# Mutating a nanobody against an antirestriction protein

The starting design was a 125-residue nanobody, docked against a mostly helical face of an antirestriction protein from Actinomycetaceae.

Target sequence: MNENTQEAFEAWVDSGMAEPRRFDESYQGYWPSFQDYLAEEVEEMQRSWTEEAVRYFDWNLYERDQLHSYTVCDAPNGGVYVFLDL

Starting nanobody: QVQLQESGGGLVQAGGSLRLSCAASGHTDNLNAMGWFRQAPGKEREFVGAISLVGTKTSYADSVKDRFTISRDNAKNTVYLEMNNLKPEDTAVYYCAAHYRLTISDLKPEEIDYWGQGTQVTVSS

Predicted complex (target, then binder):
Amino acid sequence: MNENTQEAFEAWVDSGMAEPRRFDESYQGYWPSFQDYLAEEVEEMQRSWTEEAVRYFDWNLYERDQLHSYTVCDAPNGGVYVFLDL
Amino acid sequence: QVQLQESGGGLVQAGGSLRLSCAASGHTDNLNAMGWFRQAPGKEREFVGAISLVGTKTSYADSVKDRFTISRDNAKNTVYLEMNNLKPEDTAVYYCAAHYRLTISDLKPEEIDYWGQGTQVTVSS
Repeated sequence: MNENTQEAFEAWVDSGMAEPRRFDESYQGYWPSFQDYLAEEVEEMQRSWTEEAVRYFDWNLYERDQLHSYTVCDAPNGGVYVFLDL
Repeated sequence: QVQLQESGGGLVQAGGSLRLSCAASGHTDNLNAMGWFRQAPGKEREFVGAISLVGTKTSYADSVKDRFTISRDNAKNTVYLEMNNLKPEDTAVYYCAAHYRLTISDLKPEEIDYWGQGTQVTVSS
């Protein structure tokens, strides 16, 4: 485990949500913010959307709903570590 | 439905700096990206750079990388282009652009939903 992965793991353990055997499945990486993480996923999804779906997508609702499925841990120097809750 | 208004263009000496602004008004709630294109005389409109309105991501054309910086003020729906170390080849009409899709890399004019009227930047040698 490299230094960034070790720091992410320790943050996840400190959050109380860690399932250590499932780190590789859960860890979604280091991001400047949770919004940046979600934006990358939605950008990929938009490749198959109609223009109307793109125009009227409700970001606030999407982010709120997605947070129920993730543990987001602050990194010491800024940014976040994102974990999928399995 | 969305109006974009640029400001800040003008005449500047080579090596100088200039800051452009673009204010978005109207039905702006679902715009996900704003940015800048430019068009020199006799050339096609080309991508300069863009900023995501969701998160922190920016993207720049290679020709302006490290000299130009895009930033935003979400409270005012305003995007800025700070241009440093300007060269005569930067002379162009600069257009504000906005679109609904999240992609901001290597944009083409046909991917843009709204355009501003443009502001002239002239760099003298």

Numbering runs sequentially along each chain, without an antibody scheme. The structures were predicted, and each binding change reflects a model's assessment of the interface rather than a measurement.

In the nanobody's CDR1, N30 hydrogen-bonded to the backbone of target R55, and N32 to target W59. In CDR2, V54 rested on that tryptophan, T56 hydrogen-bonded to target D36, and K57 formed a salt bridge with target E43.

In CDR3, Y100 lay against target R55, R101 paired with target E51, and T103 hydrogen-bonded to target E43. Nanobody L102 nestled among the target's A39, V42, E43, Q46 and W59.

Each mutant was built on and compared with the template, meaning the best design up to that point. All mutations are in the nanobody.

## 1. S52R

S52R gave a large predicted gain and became the template. The CDR2 serine had made no consistent contact, whereas arginine lay across target A39 and formed salt bridges with target E40 and E43. Nanobody K57 gave up its bridge to E43, and nanobody V54 picked up target Q35. A long, positive side chain probably suited this spot because it could reach both neighboring carboxylates.

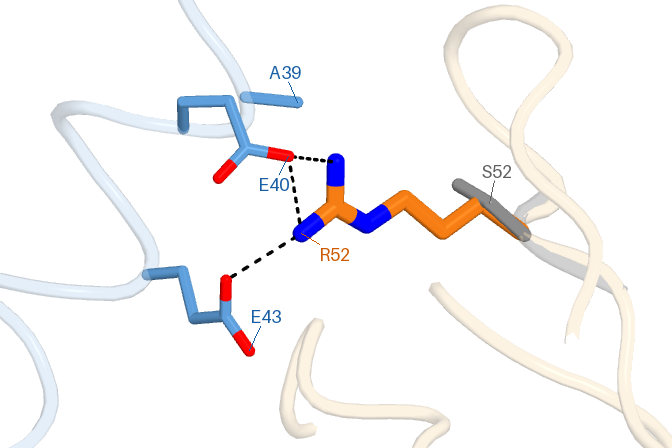
S52R beside target A39, E40 and E43, with the old side chain in gray, the new one in orange and target residues in blue. Only one of the repeated predictions is pictured each time, with dashes for its possible hydrogen bonds; the text counts only contacts that most of the models share.

## 2. L102N

The L102N mutant was predicted to bind worse and was dropped. Leucine had covered the patch around target A39, V42 and W59. With asparagine the nanobody docked differently, and residue 102 met target W31, E40 and E41 instead. A small polar amide was probably a poor substitute on that partly hydrophobic surface.

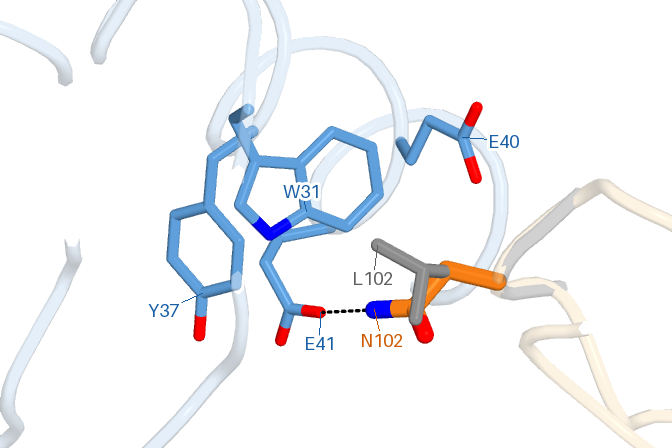
L102N with target W31, Y37, E40 and E41, the old binder overlaid on the new pose.

## 3. L102R

L102R produced a large predicted loss, so leucine stayed. The pose shifted again, and arginine touched only target W31, with no salt bridge despite the target's many acidic residues. Together with the asparagine result, this suggested that the leucine's site favored a nonpolar side chain.

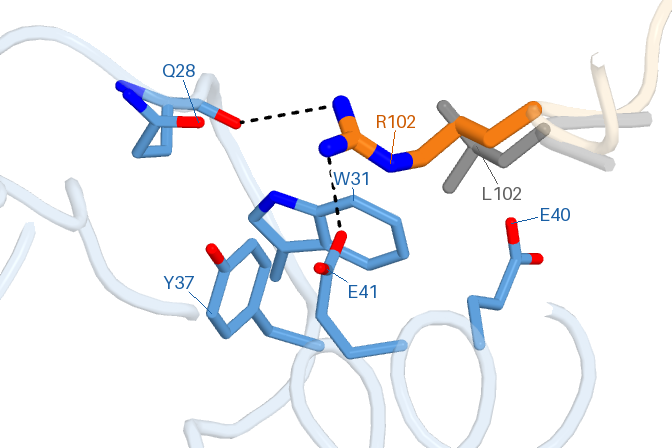
L102R with target Q28, W31, Y37, E40 and E41, the old binder overlaid on the new pose.

## 4. T56S+T103Y

T56S+T103Y left predicted binding about the same, and the template stood. Serine retained threonine's hydroxyl and preserved the backbone and side-chain hydrogen bonds to target D36. At nanobody position 103, tyrosine replaced a hydrogen bond to target E43 with packing against it. Both positions appeared to allow some latitude, although opposing effects could have cancelled.

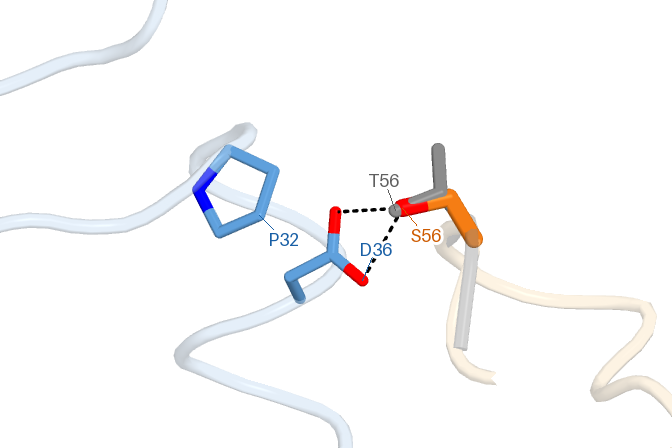
T56S next to target P32 and D36.

## 5. N30I+R101N

N30I+R101N was predicted to bind far worse and was discarded. Nanobody N30 had hydrogen-bonded to the backbone of target R55. R101 had bridged to target E51, leaned on target V54 and hydrogen-bonded to the backbones of target Q46 and W49.

The mutant could not be placed reliably, so there were no new contacts to interpret. Losing the arginine's charge and reach was a plausible cause, but isoleucine also removed a polar group, and the effects could not be separated.

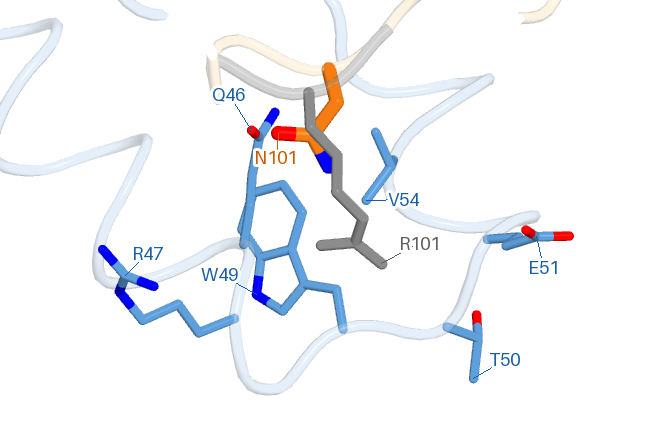
R101N with target Q46, R47, W49, T50, E51 and V54.

## 6. Y100G

Predicted binding hardly changed with Y100G, which was not adopted. Tyrosine had packed against and hydrogen-bonded to target R55, while glycine made no lasting contact and the nanobody took a different pose. The ring seemed dispensable, though the altered docking made that a tentative reading.

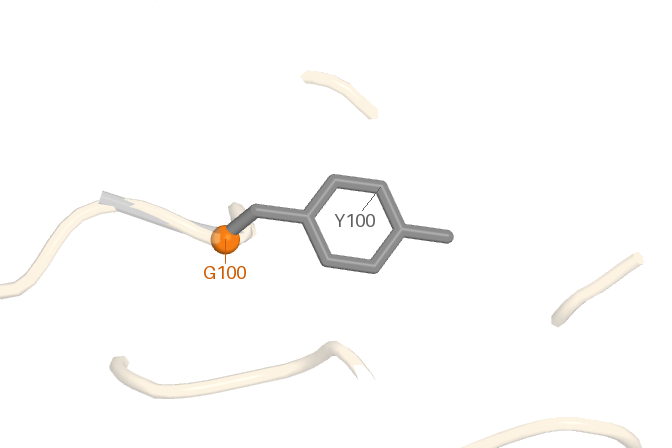
Y100G with the old binder overlaid on the new pose and no target residue near enough to draw.

## 7. H99G

H99G was also roughly neutral in the prediction, leaving the template unchanged. Neither histidine nor glycine consistently touched the target from this CDR3 position. Nearby, nanobody Y100 gained a backbone hydrogen bond to target Q46 and packing on target V54, while L102 stopped packing against Q46. The loop apparently adjusted with little net effect.

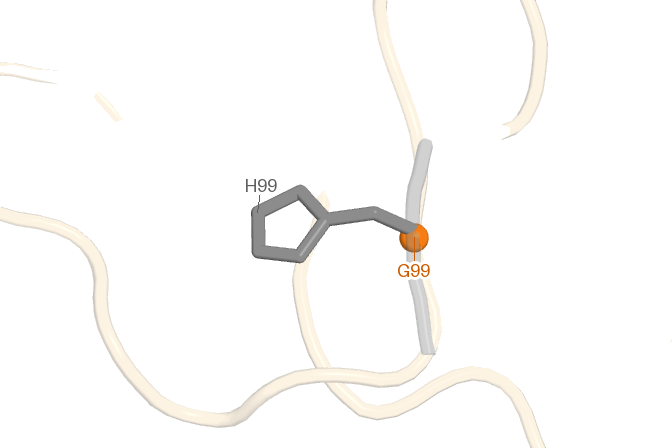
H99G, with no target residue near enough to draw.

## 8. Y100N+Y114W

Y100N+Y114W brought a predicted loss and was set aside. Asparagine only grazed target Q46, V54 and R55, giving up the tyrosine's firmer contact with R55. Nanobody Y114 had just brushed R55, and tryptophan found no stable contact. Nanobody L102 also lost its packing on Q46.

Since glycine had been tolerated at position 100, the missing ring alone was an unconvincing explanation. The contacts did not reveal which mutation was responsible.

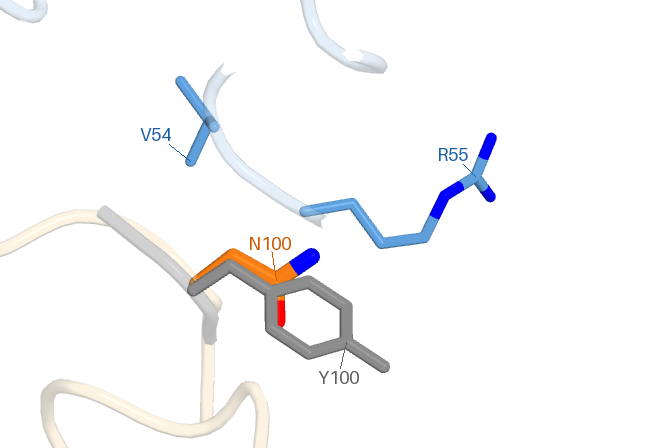
Y100N near target V54 and R55.

## 9. N32L+V54F

N32L+V54F was predicted to bind far better and became the new template, with R52 retained. Nanobody N32 had by then only skimmed target Q46, but leucine settled against target F57 and W59. At nanobody position 54, phenylalanine touched target Q35 and W59, as valine had.

Nanobody N30 moved from the backbone of target R55 to that of F57 and packed against target Y56. Nanobody Y100 gained a backbone hydrogen bond to target Q46, while L102 lost its packing there. Better hydrophobic cover of the target's aromatic residues was a likely benefit, but this mutant alone could not assign the credit.

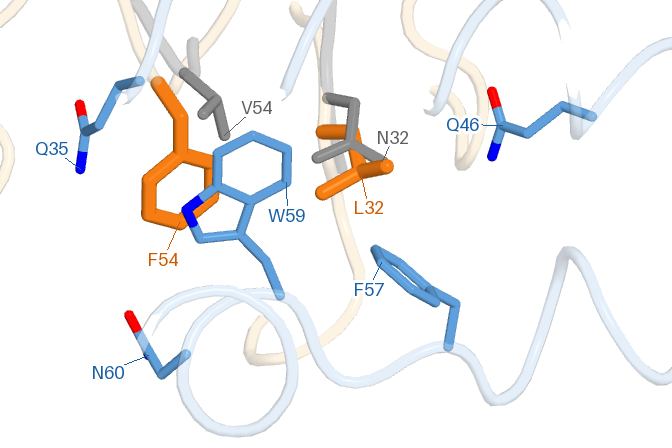
V54F and N32L with target Q35, Q46, F57, W59 and N60.

## 10. L32S

With L32S the nanobody was predicted to bind worse, so L32 was kept. Serine hydrogen-bonded to target W59 but gave up leucine's packing against it and F57. Nanobody N30 also left target Y56, and new contacts from nanobody F54 to target L38, A39 and E63 did not make up the difference. Covering the aromatic rings appeared more valuable than hydrogen-bonding to one.

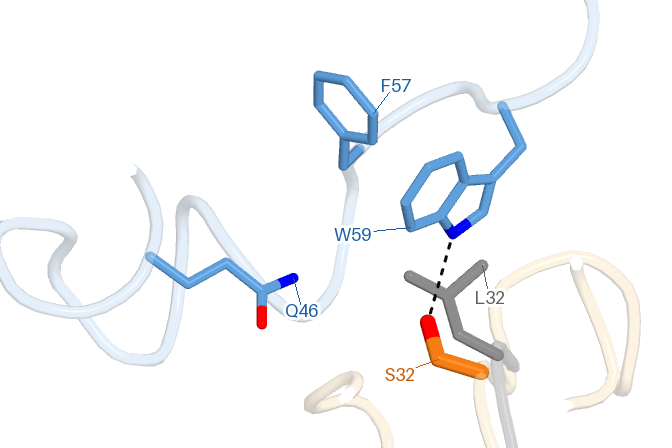
L32S with target Q46, F57 and W59.

## 11. R52Y

A predicted loss followed R52Y, and arginine remained. Tyrosine still lay on target A39 and hydrogen-bonded to target E43, but could not form the salt bridges to E40 and E43. The bridge from nanobody K57 to target E40 and the hydrogen bond from nanobody T103 to E43 disappeared too. This pointed to charge, beyond bulk alone, as arginine's advantage.

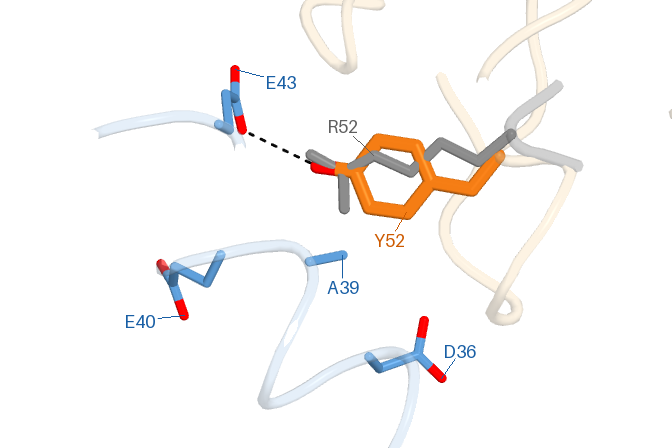
R52Y with target D36, A39, E40 and E43.

## 12. G55F+T56L

G55F+T56L was predicted to bind much worse and was not carried forward. Nanobody G55 had made a backbone hydrogen bond to target Q35, which phenylalanine exchanged for packing on target Q35, A39 and W59. Leucine lost all of T56's contacts with target D36, and nanobody R52 lost target A39 and E40.

Bulk at position 55 may have displaced CDR2, and leucine lacked a hydroxyl for the aspartate. Either could have contributed.

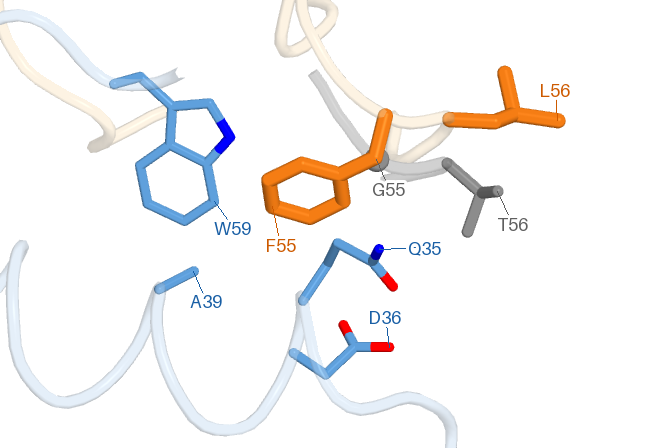
G55F and T56L with target Q35, D36, A39 and W59, the old binder overlaid on the new pose.

## 13. L32Q+L102A

The prediction for L32Q+L102A was worse binding, so both leucines stayed. Glutamine kept contact with target W59 but lost F57. Alanine preserved the backbone hydrogen bond to target Q46 and touched target E43 and W59, but no longer reached A39 or V42. Each mutation reduced hydrophobic cover, consistent with earlier results at these positions, though their shares were unknown.

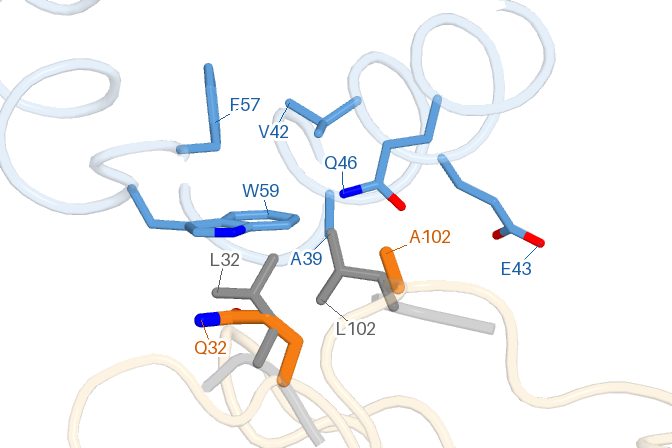
L102A and L32Q with target A39, V42, E43, Q46, F57 and W59.

## 14. G55N

G55N caused a large predicted loss and was rejected. Asparagine hydrogen-bonded to target D36, but glycine's backbone bond to target Q35 was gone. Nanobody R52 lost target E40, while nanobody N30 and L32 both lost target F57.

Both polar and aromatic replacements at position 55 had now accompanied large losses. The loop may have needed glycine's small size or its freedom to adopt unusual backbone angles.

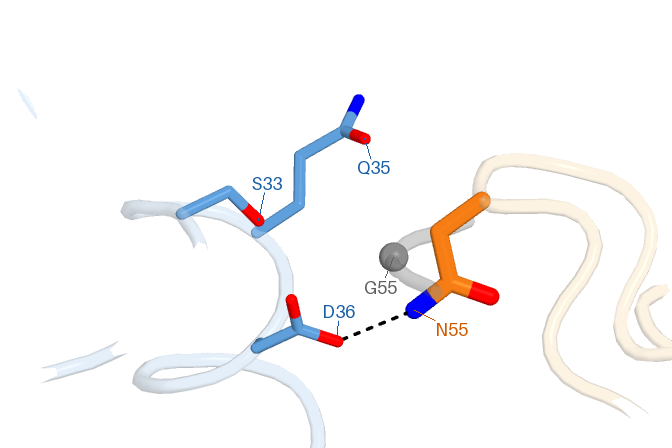
G55N with target S33, Q35 and D36.

## 15. Y100H

Y100H made no clear difference to predicted binding, and tyrosine was retained. Histidine reproduced the backbone hydrogen bond to target Q46 and the packing against target V54 and R55. The smaller ring seemed sufficient, and the backbone bond required no particular side chain.

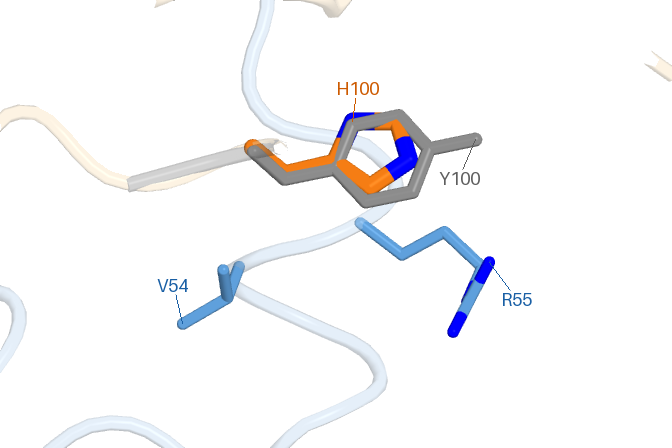
Y100H near target V54 and R55.

## 16. F54V

Reverting nanobody position 54 with F54V left predicted binding essentially level, and the template was kept. Valine still rested on target W59 but lost Q35, and nanobody N30 and L32 lost their contacts with target F57.

This mutant retained L32 without the phenylalanine, suggesting that N32L had supplied most of the gain in mutant 9. It also showed that L32's contact with F57 could be lost at little predicted cost.

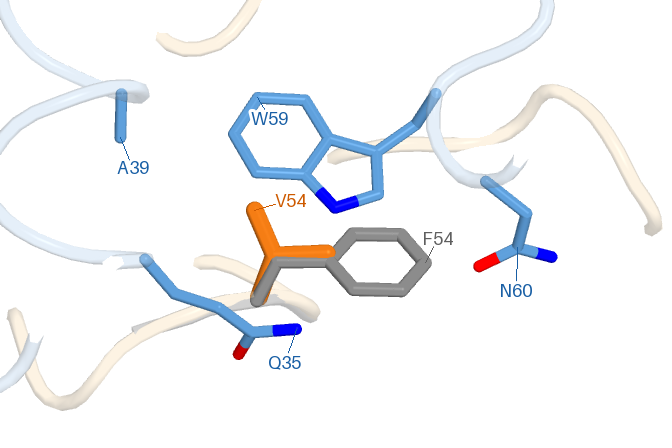
F54V with target Q35, A39, W59 and N60.

## The best design and what the target favored

The best design was mutant 9, carrying N32L+S52R+V54F. It was predicted to bind far better than the starting nanobody, with a confidently modelled interface.

Final nanobody: QVQLQESGGGLVQAGGSLRLSCAASGHTDNLLAMGWFRQAPGKEREFVGAIRLFGTKTSYADSVKDRFTISRDNAKNTVYLEMNNLKPEDTAVYYCAAHYRLTISDLKPEEIDYWGQGTQVTVSS

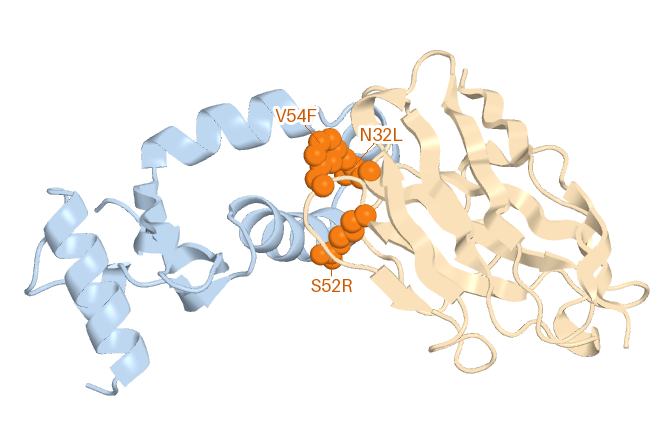
The final complex, with the target in pale blue, the nanobody in pale orange and the side chains that differ from the start as orange spheres.

The predictions favored a positive side chain at nanobody position 52, where arginine reached target E40 and E43. They also favored leucine at 32, against target W59 and F57, and at 102, over target A39 and V42. Glycine at 55 was preferred beside target Q35. A hydroxyl at 56 for target D36 and arginine at 101 for target E51 looked worth keeping, although that evidence came only from double mutants.

Nanobody positions 54, 99, 100 and probably 103 accepted some substitutions with little predicted change. The changes to avoid, according to the predictions, were polar or charged replacements for either leucine, removing the charge at 52, and adding a side chain at 55.